# Designing a minibinder against NADH-quinone oxidoreductase subunit C

Target, NADH-quinone oxidoreductase subunit C (possibly a single domain of it): MMNDMVDLLKSIFKGTDARTLGENRLSVTTPGESVLAVLDYLKASGFYQLKSISCVDWIDDNEFELVYHVASLERPLHIMVKTRIDRDKPVFPTAMSIFKNAGIFEREMHELFGVMFEGNPDLNPLFLDNWKDIPPFRKDFDMRKYVKDTYDSIPSFEEYKWQKEN

Starting minibinder: GKISAPVFVKDSDDVDDDDLRRAVRRAKKILERLGDKYDFDARIILKKRKHLYRLIIIVDWDDDDFDYEDFFLDFFDDDEFQDIFR

Folding the sequences together gives this model.
């Protein structure tokens, strides 16, 4: 049951909060140093799918929030594992040792938000050697400008704007 | 404001352009449904890099009432959208 998973995660991983978001959905917030251990535990518990990695730019808090979306084919439970990282020095270990496909999502989070995923070989072999004295992103980074400037090197198939209220 | 850009990835060998146009149309429907509850701006970007299509949904909000987890769940719970992305 989900209540058992909530209790186990909170008991095993100190500083971790877990709560339900309705039927078959869990939200887990854990300290950054515990994220990989939580993911490894969930994978060993049957959550073999990493569906995505998302990032939230909490500009007013000067933090990014990484969100790992894990799921099981056998149980209809979706789990978000979340952690805040420093927006000024956004570095986090790769999850590729746990989920092979994490590397794809990590490249996208790097391109979109500038998060450096240590141990991802496809991000920056040269970047790690040549860029350690230059911060990956400035404090006044504009997410909309970054996406527009970065993705124009590979032509967008389609771009659609959506606005509430015309 | 706050910005999130969840990304959905698919191997180009597993989808055609019509599937991707359906994904964009479905994402618009999901955003319209969310727009009934929340104030936000969004963009949908579809890009191809080598053998991977990436559908990126950029959401920008200021309202403290915006529930970004509910936003993620609307996409991950949508069977029609997820069928395109496995």
């Amino acid at each position: 049951m989900m209540n058992d998973m909530v209790d186990l995660l909170k008991s095993i991983f100190k500083g971790t909060d877990a709560r339900t978001l309705g039927e078959n959905r869990l939200s887990v917030t854990t300290p950054g140093e515990s994220v990989l251990a939580v993911l490894d535990y969930l994978k060993a518990s049957g959550f073999y799918q990493l569906k995505s990695i998302s990032c939230v730019d909490w500009i007013d808090d000067n933090e990014f929030e990484l969100v790992y979306h894990v799921a099981s084919l056998e149980r209809p439970l979706h789990i978000m594992v979340k952690t805040r990282i420093d927006r000024d020095k956004p570095v986090f270990p790769t999850a590729m040792s746990i989920f092979k496909n994490a590397g794809i999502f990590e490249r996208e989070m790097h391109e979109l938000f500038g998060v450096m995923f240590e141990g991802n070989p496809d991000l920056n072999p040269l970047f790690l050697d040549n860029w350690k004295d230059i911060p990956p992103f400035r404090k006044d980074f504009d997410m909309r400008k970054y996406v527009k400037d970065t993705y124009d090197s590979i032509p967008s198939f389609e771009e659609y704007k959506w606005q509430k209220e015309n | 404001g706050k910005i999130s850009a969840p990304v959905f990835v698919k191997d180009s060998d597993d989808v055609d352009d019509d599937d991707l146009r359906r994904a964009v149309r479905r994402a618009k429907k999901i955003l319209e449904r969310l727009g009934d509850k929340y104030d936000f701006d969004a963009r949908i970007i579809l890009k191809k890099r080598k053998h991977l299509y990436r559908l990126i949904i950029i959401v920008d909000w200021d309202d403290d009432d915006f529930d970004y987890e509910d936003f993620f769940l609307d996409f991950f719970d949508d069977d029609e959208f997820q069928d395109i992305f496995r």

All structures and binding outcomes here are computational predictions, and none has been measured in an experiment.

## The binder's strands and the start of its second helix

The first mutant is S4A, made on the starting design, which serves as the parent. Binder Ser4, in the first strand, only grazes target Cys55, Val56 and Phe113. Predicted binding is much weaker. Ala4 rests against Phe113 and forms a backbone hydrogen bond with Cys55, but the binder moves, and its Tyr68 and Phe72 lose some contacts. A local gain may have come at the expense of the wider fit.

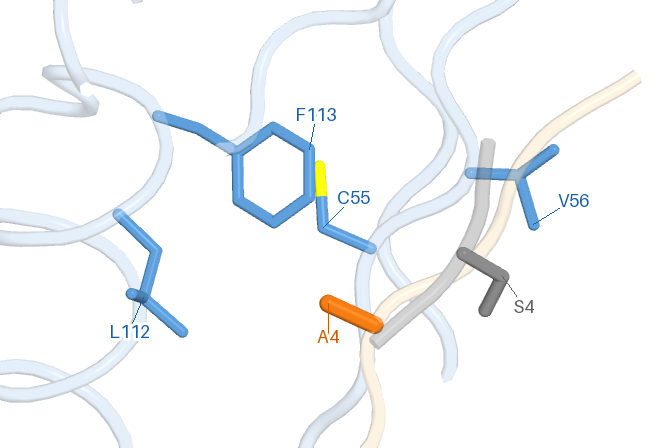
S4A beside target Cys55, Val56, Leu112 and Phe113, with the old side chain in gray, the new one in orange and target residues in blue. These views use one predicted model apiece and draw its polar contacts as dashes; the text counts only contacts that most of the models share.

L52K changes a leucine in the binder's fourth strand that lies against target Ile104. The replacement is predicted to be tolerated, with essentially no change. Lys52 finds no lasting partner, so the leucine's hydrophobic contact probably contributes little. The parent stays as it is.

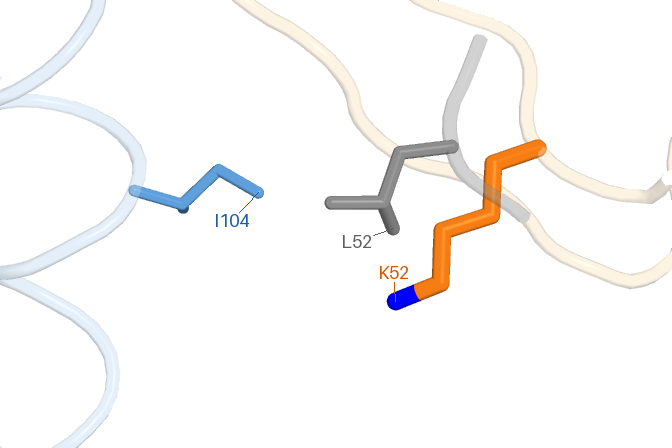
L52K next to target Ile104.

Next comes Y68R, in the binder's second helix. Tyr68 lays its ring against target Val56 and Trp58 and hydrogen-bonds to Glu65 and Lys82. Predicted binding is far weaker. The mutant cannot be placed reliably on the target, so its contacts are unknown. A flexible, charged arginine is plausibly a poor substitute for a flat ring on this partly hydrophobic surface.

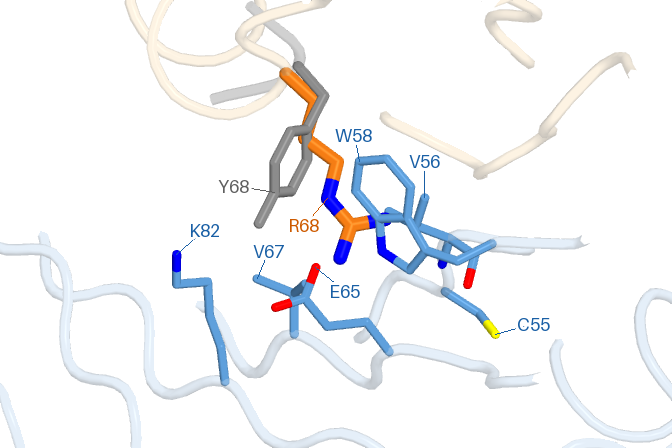
Y68R laid onto the parent's pose, near target Val56, Trp58, Glu65 and Lys82.

Y68N/F72L changes the same tyrosine along with binder Phe72, which sits one turn away against target Ser54, Val67, His69 and Met80. This pair is predicted to be damaging. In a shifted complex, Asn68 keeps only Trp58 and Leu72 only His69. The smaller side chains probably cover the surface less well, although their separate effects cannot be told apart.

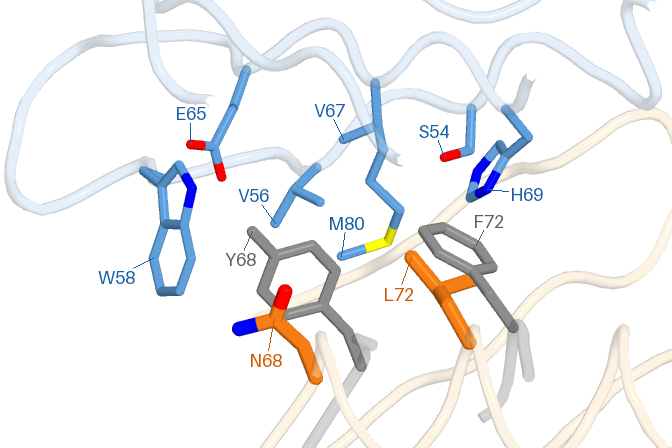
Y68N/F72L with target Val56, Trp58, Glu65, Val67, His69 and Met80.

## A loop and the middle strands of the binder

D39E lengthens a binder loop residue that only brushes target Lys164. Predicted binding is about the same. Glu39 forms a salt bridge with that lysine, while the binder repositions, gaining some contacts and losing others. Exposed salt bridges often bring little because water already satisfies both charges, which may apply here. The replacement is not kept.

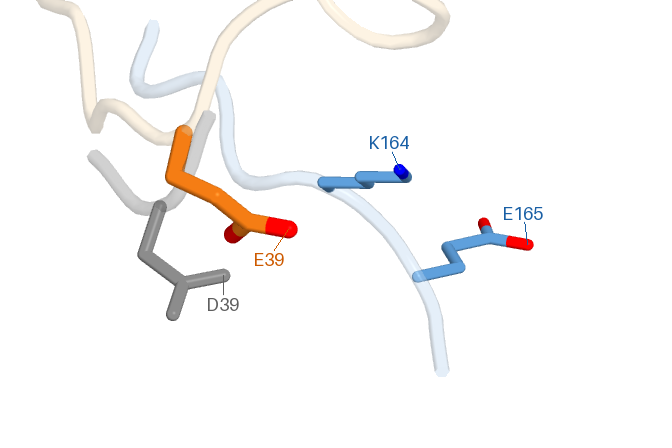
D39E near target Lys164 and Glu165.

In K47H, the binder's third strand gives up a lysine that leans on target Tyr151. The mutant is predicted to bind much as the parent does, and is not carried forward. His47 meets target Phe157 instead, and binder Ile56 reaches target Leu112. Trading one aromatic neighbor for another seems to be an even exchange.

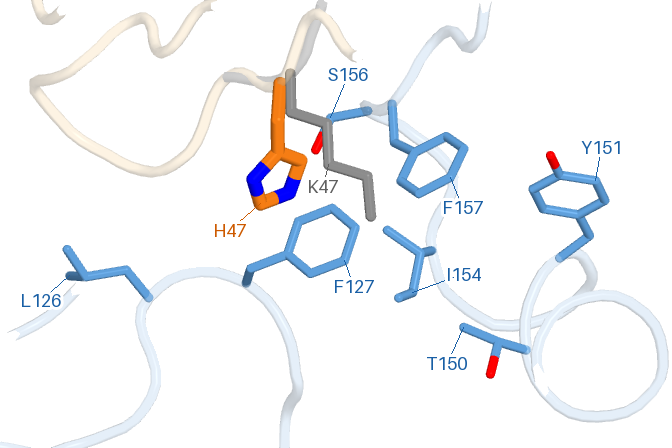
K47H among target Phe127, Tyr151, Ile154 and Phe157.

V9A trims a valine in the binder's second strand that touches target Ile104 and Phe105. It is predicted to be tolerated, without improving on the parent. Ala9 makes no persistent contact, and the binder settles differently, adding a salt bridge from its Asp74 to target Arg25. Together with L52K, this suggests that neither contact with Ile104 is essential by itself.

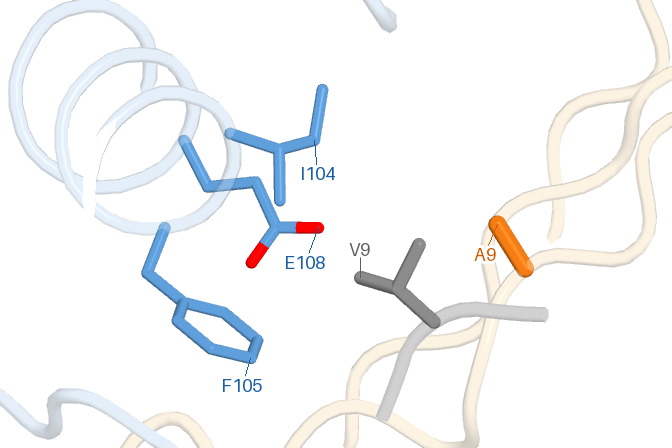
V9A facing target Ile104, Phe105 and Glu108.

## Charged sites on the target

E69D shortens an acid in the binder's second helix. Glu69 forms salt bridges with target Arg19 and Lys82, hydrogen-bonds to Ser27 and lies against Leu21 and Met80. Predicted binding becomes much weaker. Asp69 keeps all these partners, so the local contacts do not explain the loss. The binder does move, perhaps to accommodate the shorter reach, and aspartate is generally less favorable in a helix.

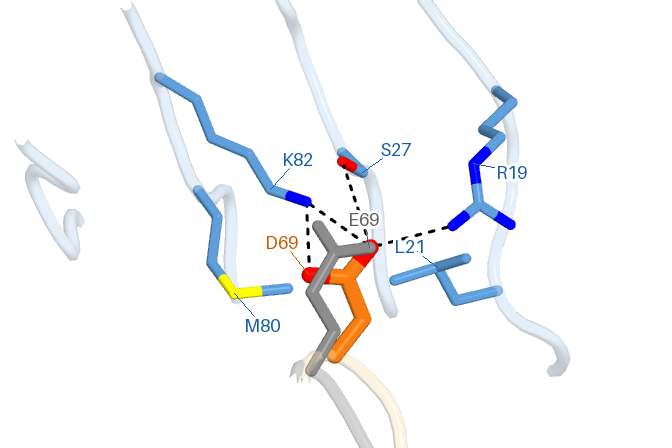
E69D with target Arg19, Leu21, Ser27, Met80 and Lys82.

I44K/R54K alters the binder's third and fourth strands. Ile44 shares a backbone hydrogen bond with target Tyr160, and Arg54 rests against target Glu108. The combination is predicted to be severely damaging. Lys44 loses the backbone bond and only skims target Trp162, while Lys54 lies against target Phe127 in a rearranged complex. Lysine favors strands less than isoleucine does, which might disturb the pairing, but either replacement could be responsible.

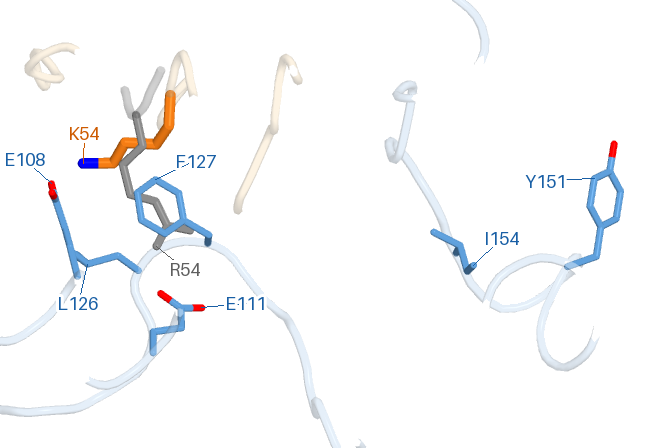
R54K, from the double mutant, with target Glu108, Glu111, Leu126 and Phe127.

## The binder's second helix and strand contacts

F72W/L73Y enlarges two neighbors in the second helix. Binder Phe72 contacts target Ser54, Val67, His69 and Met80, and binder Leu73 contacts target Leu21, Arg25 and Met80. Predicted binding is stronger, and this mutant becomes the parent.

Trp72 scarcely reaches Met80, whereas Tyr73 keeps the leucine's partners, adds target His78 and hydrogen-bonds to the backbone of target Leu26. The binder also shifts, forming salt bridges from its Lys2 to target Asp60 and from its Asp74 to target Arg25. Broader coverage by the ring at 73 is an attractive explanation, but the two replacements arrive together and neither can take sole credit.

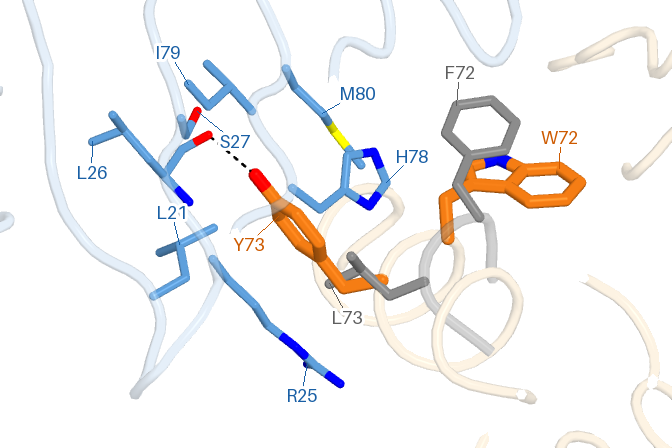
F72W/L73Y near target Leu21, Arg25, Leu26, His78 and Met80.

K2R is made on this new parent, whose Lys2, in the first strand, lies along target Trp58 and pairs with target Asp60. Predicted binding is far weaker. Arg2 loses both interactions and takes over the backbone hydrogen bond to target Asp57 from binder Ile3. The strand appears to slip along the target, so conserving charge may not be enough to hold it in register.

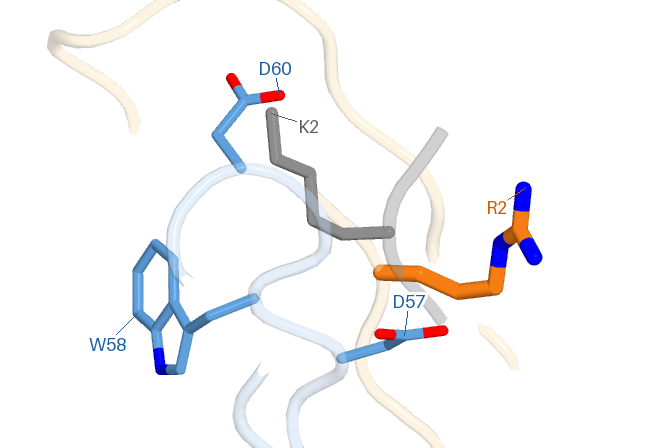
K2R beside target Asp57, Trp58 and Asp60.

F76S removes a ring from the second helix that nestles against target Ser52, His69 and His78. The replacement is predicted to be highly damaging. Ser76 has no stable partner, and the displaced binder loses contacts as far away as its first strand. Serine is probably too small and polar to fill the site by the histidines.

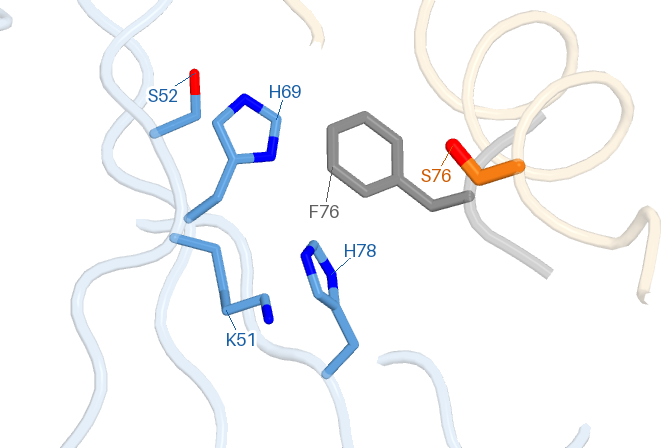
F76S with target Lys51, Ser52, His69 and His78.

I3F/R43Y puts aromatic residues into the binder's first and third strands. Ile3 touches target Phe113 and makes the backbone hydrogen bond with target Asp57, while Arg43 lies against target Lys161. Predicted binding is much weaker than the parent's. Phe3 now meets target Val56, Tyr43 meets target Met143, and binder Lys2 loses its salt bridge. A disturbed first strand is one possible cause, though neither replacement is tested alone.

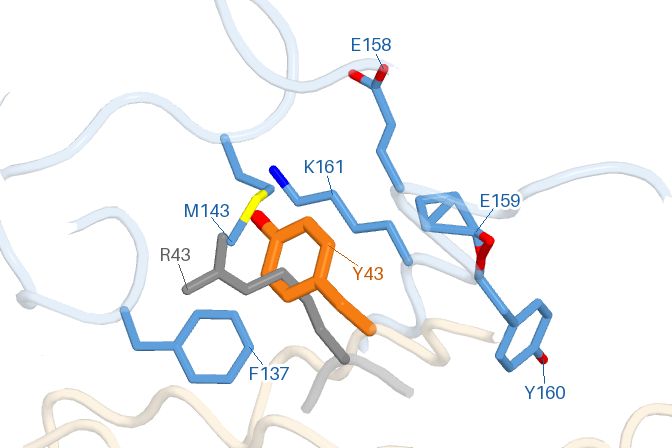
R43Y, from the double mutant, near target Phe137, Met143, Glu159 and Lys161.

## Around the target's Arg25 and histidines

Y73L/F76S changes two rings of the binder's second helix. Tyr73 spans target Leu21, Arg25, His78 and Met80 and bonds to the Leu26 backbone, while Phe76 contacts target Ser52, His69 and His78. Again predicted binding is far weaker. Leu73 retains only Leu21 and Arg25, and Ser76 hydrogen-bonds to Arg25 in a shifted complex. F76S alone already gives a large loss, so this mutant says little about leucine at 73.

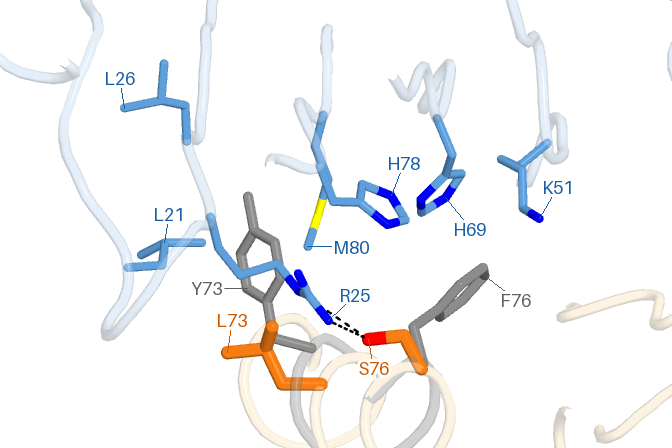
Y73L/F76S with target Leu21, Arg25, His69, His78 and Met80.

D41Y/F76Q replaces binder Asp41, a third-strand residue touching target Gln163, and takes the same Phe76 ring away from the histidines. The pair is predicted to be very damaging. Tyr41 still touches Gln163, and Gln76 contacts and hydrogen-bonds to target His78, but the binder moves and its first strand loses its hold on target Asp57, Trp58 and Asp60. The new polar bond seems unable to make up for what is lost.

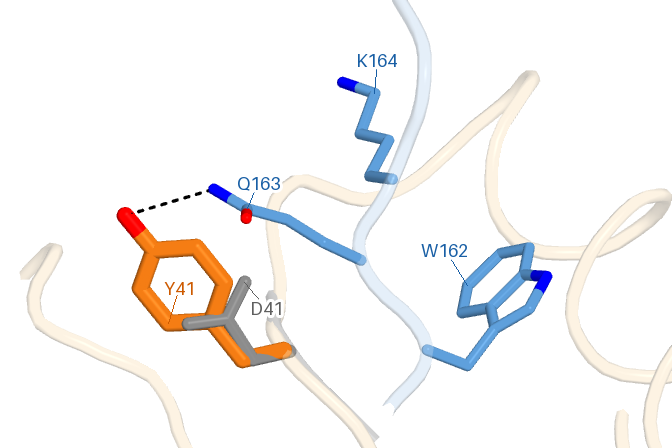
D41Y, from the double mutant, beside target Trp162, Gln163 and Lys164.

F76Q on its own tests the ring's contacts with target Ser52, His69 and His78 while leaving binder Asp41 in place. Predicted binding is much weaker here too. Gln76 holds no consistent contact, and the first strand again loses interactions. This replacement is therefore sufficient for a large loss without D41Y. With both serine and the longer glutamine faring poorly, the site likely needs a broad, nonpolar side chain.

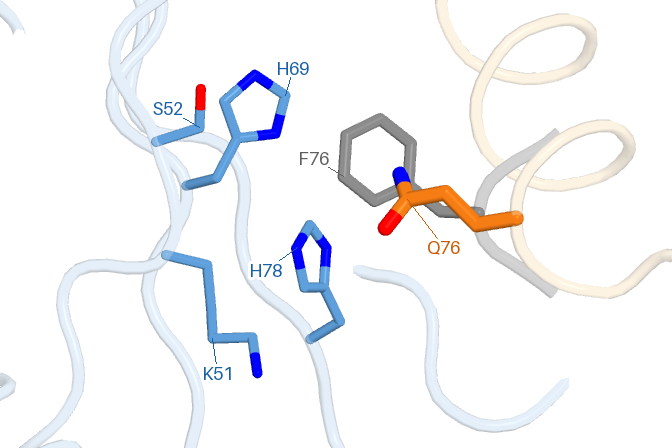
F76Q with target Lys51, Ser52, His69 and His78.

Y73F removes the hydroxyl from binder Tyr73, which hydrogen-bonds to the backbone of target Leu26 and covers target Leu21, Arg25, His78 and Met80. The replacement is predicted to be advantageous and is kept. Phe73 gives up the hydrogen bond but retains the ring's other partners. The ring thus seems to be the useful part, and the hydroxyl's bond may not repay the cost of stripping away its water.

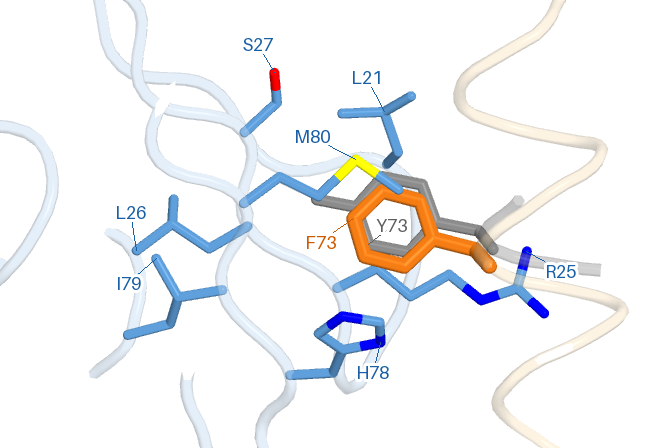
Y73F among target Leu21, Arg25, Leu26, His78 and Met80.

## The whole interface

The Y73F mutant is the best design overall. It differs from the start by F72W/L73F, and is predicted to bind more strongly, with a confidently modelled interface.

Final design: GKISAPVFVKDSDDVDDDDLRRAVRRAKKILERLGDKYDFDARIILKKRKHLYRLIIIVDWDDDDFDYEDFWFDFFDDDEFQDIFR

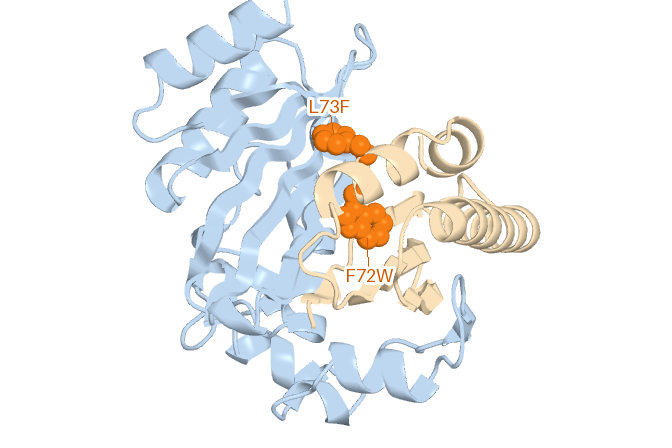
The final complex, with the target in pale blue, the binder in pale orange and the side chains that differ from the start as orange spheres.

The predictions favor a binder whose second helix presents aromatic rings to the target: phenylalanine at 76 against His69 and His78, phenylalanine rather than tyrosine at 73 over Leu21, Arg25 and Met80, and tyrosine at 68 against Val56 and Trp58. Between them, position 69 does better with glutamate than aspartate for pairing with target Arg19 and Lys82. Binder Asp74 and Asp77 complement target Arg25, though neither is varied. Binder Trp72 makes no notable contact in the final model, so its own value is uncertain.

The predictions also favor keeping the binder's first strand intact, with Lys2 against target Trp58, the Ile3 backbone bonded to target Asp57, and serine at 4. Binder Ile44 and Arg54 are best left alone too, although they are only changed together. There is more freedom at binder positions 9, 39, 47 and 52, where the replacements tried on the starting design make little predicted difference.

The changes to avoid are small or polar side chains at 76, arginine at 68, and the seemingly mild swaps K2R, S4A and E69D. On this target, an extra hydrogen bond or salt bridge does not reliably strengthen predicted binding, and the models favor well-fitted rings supported by charged side chains of the proper reach.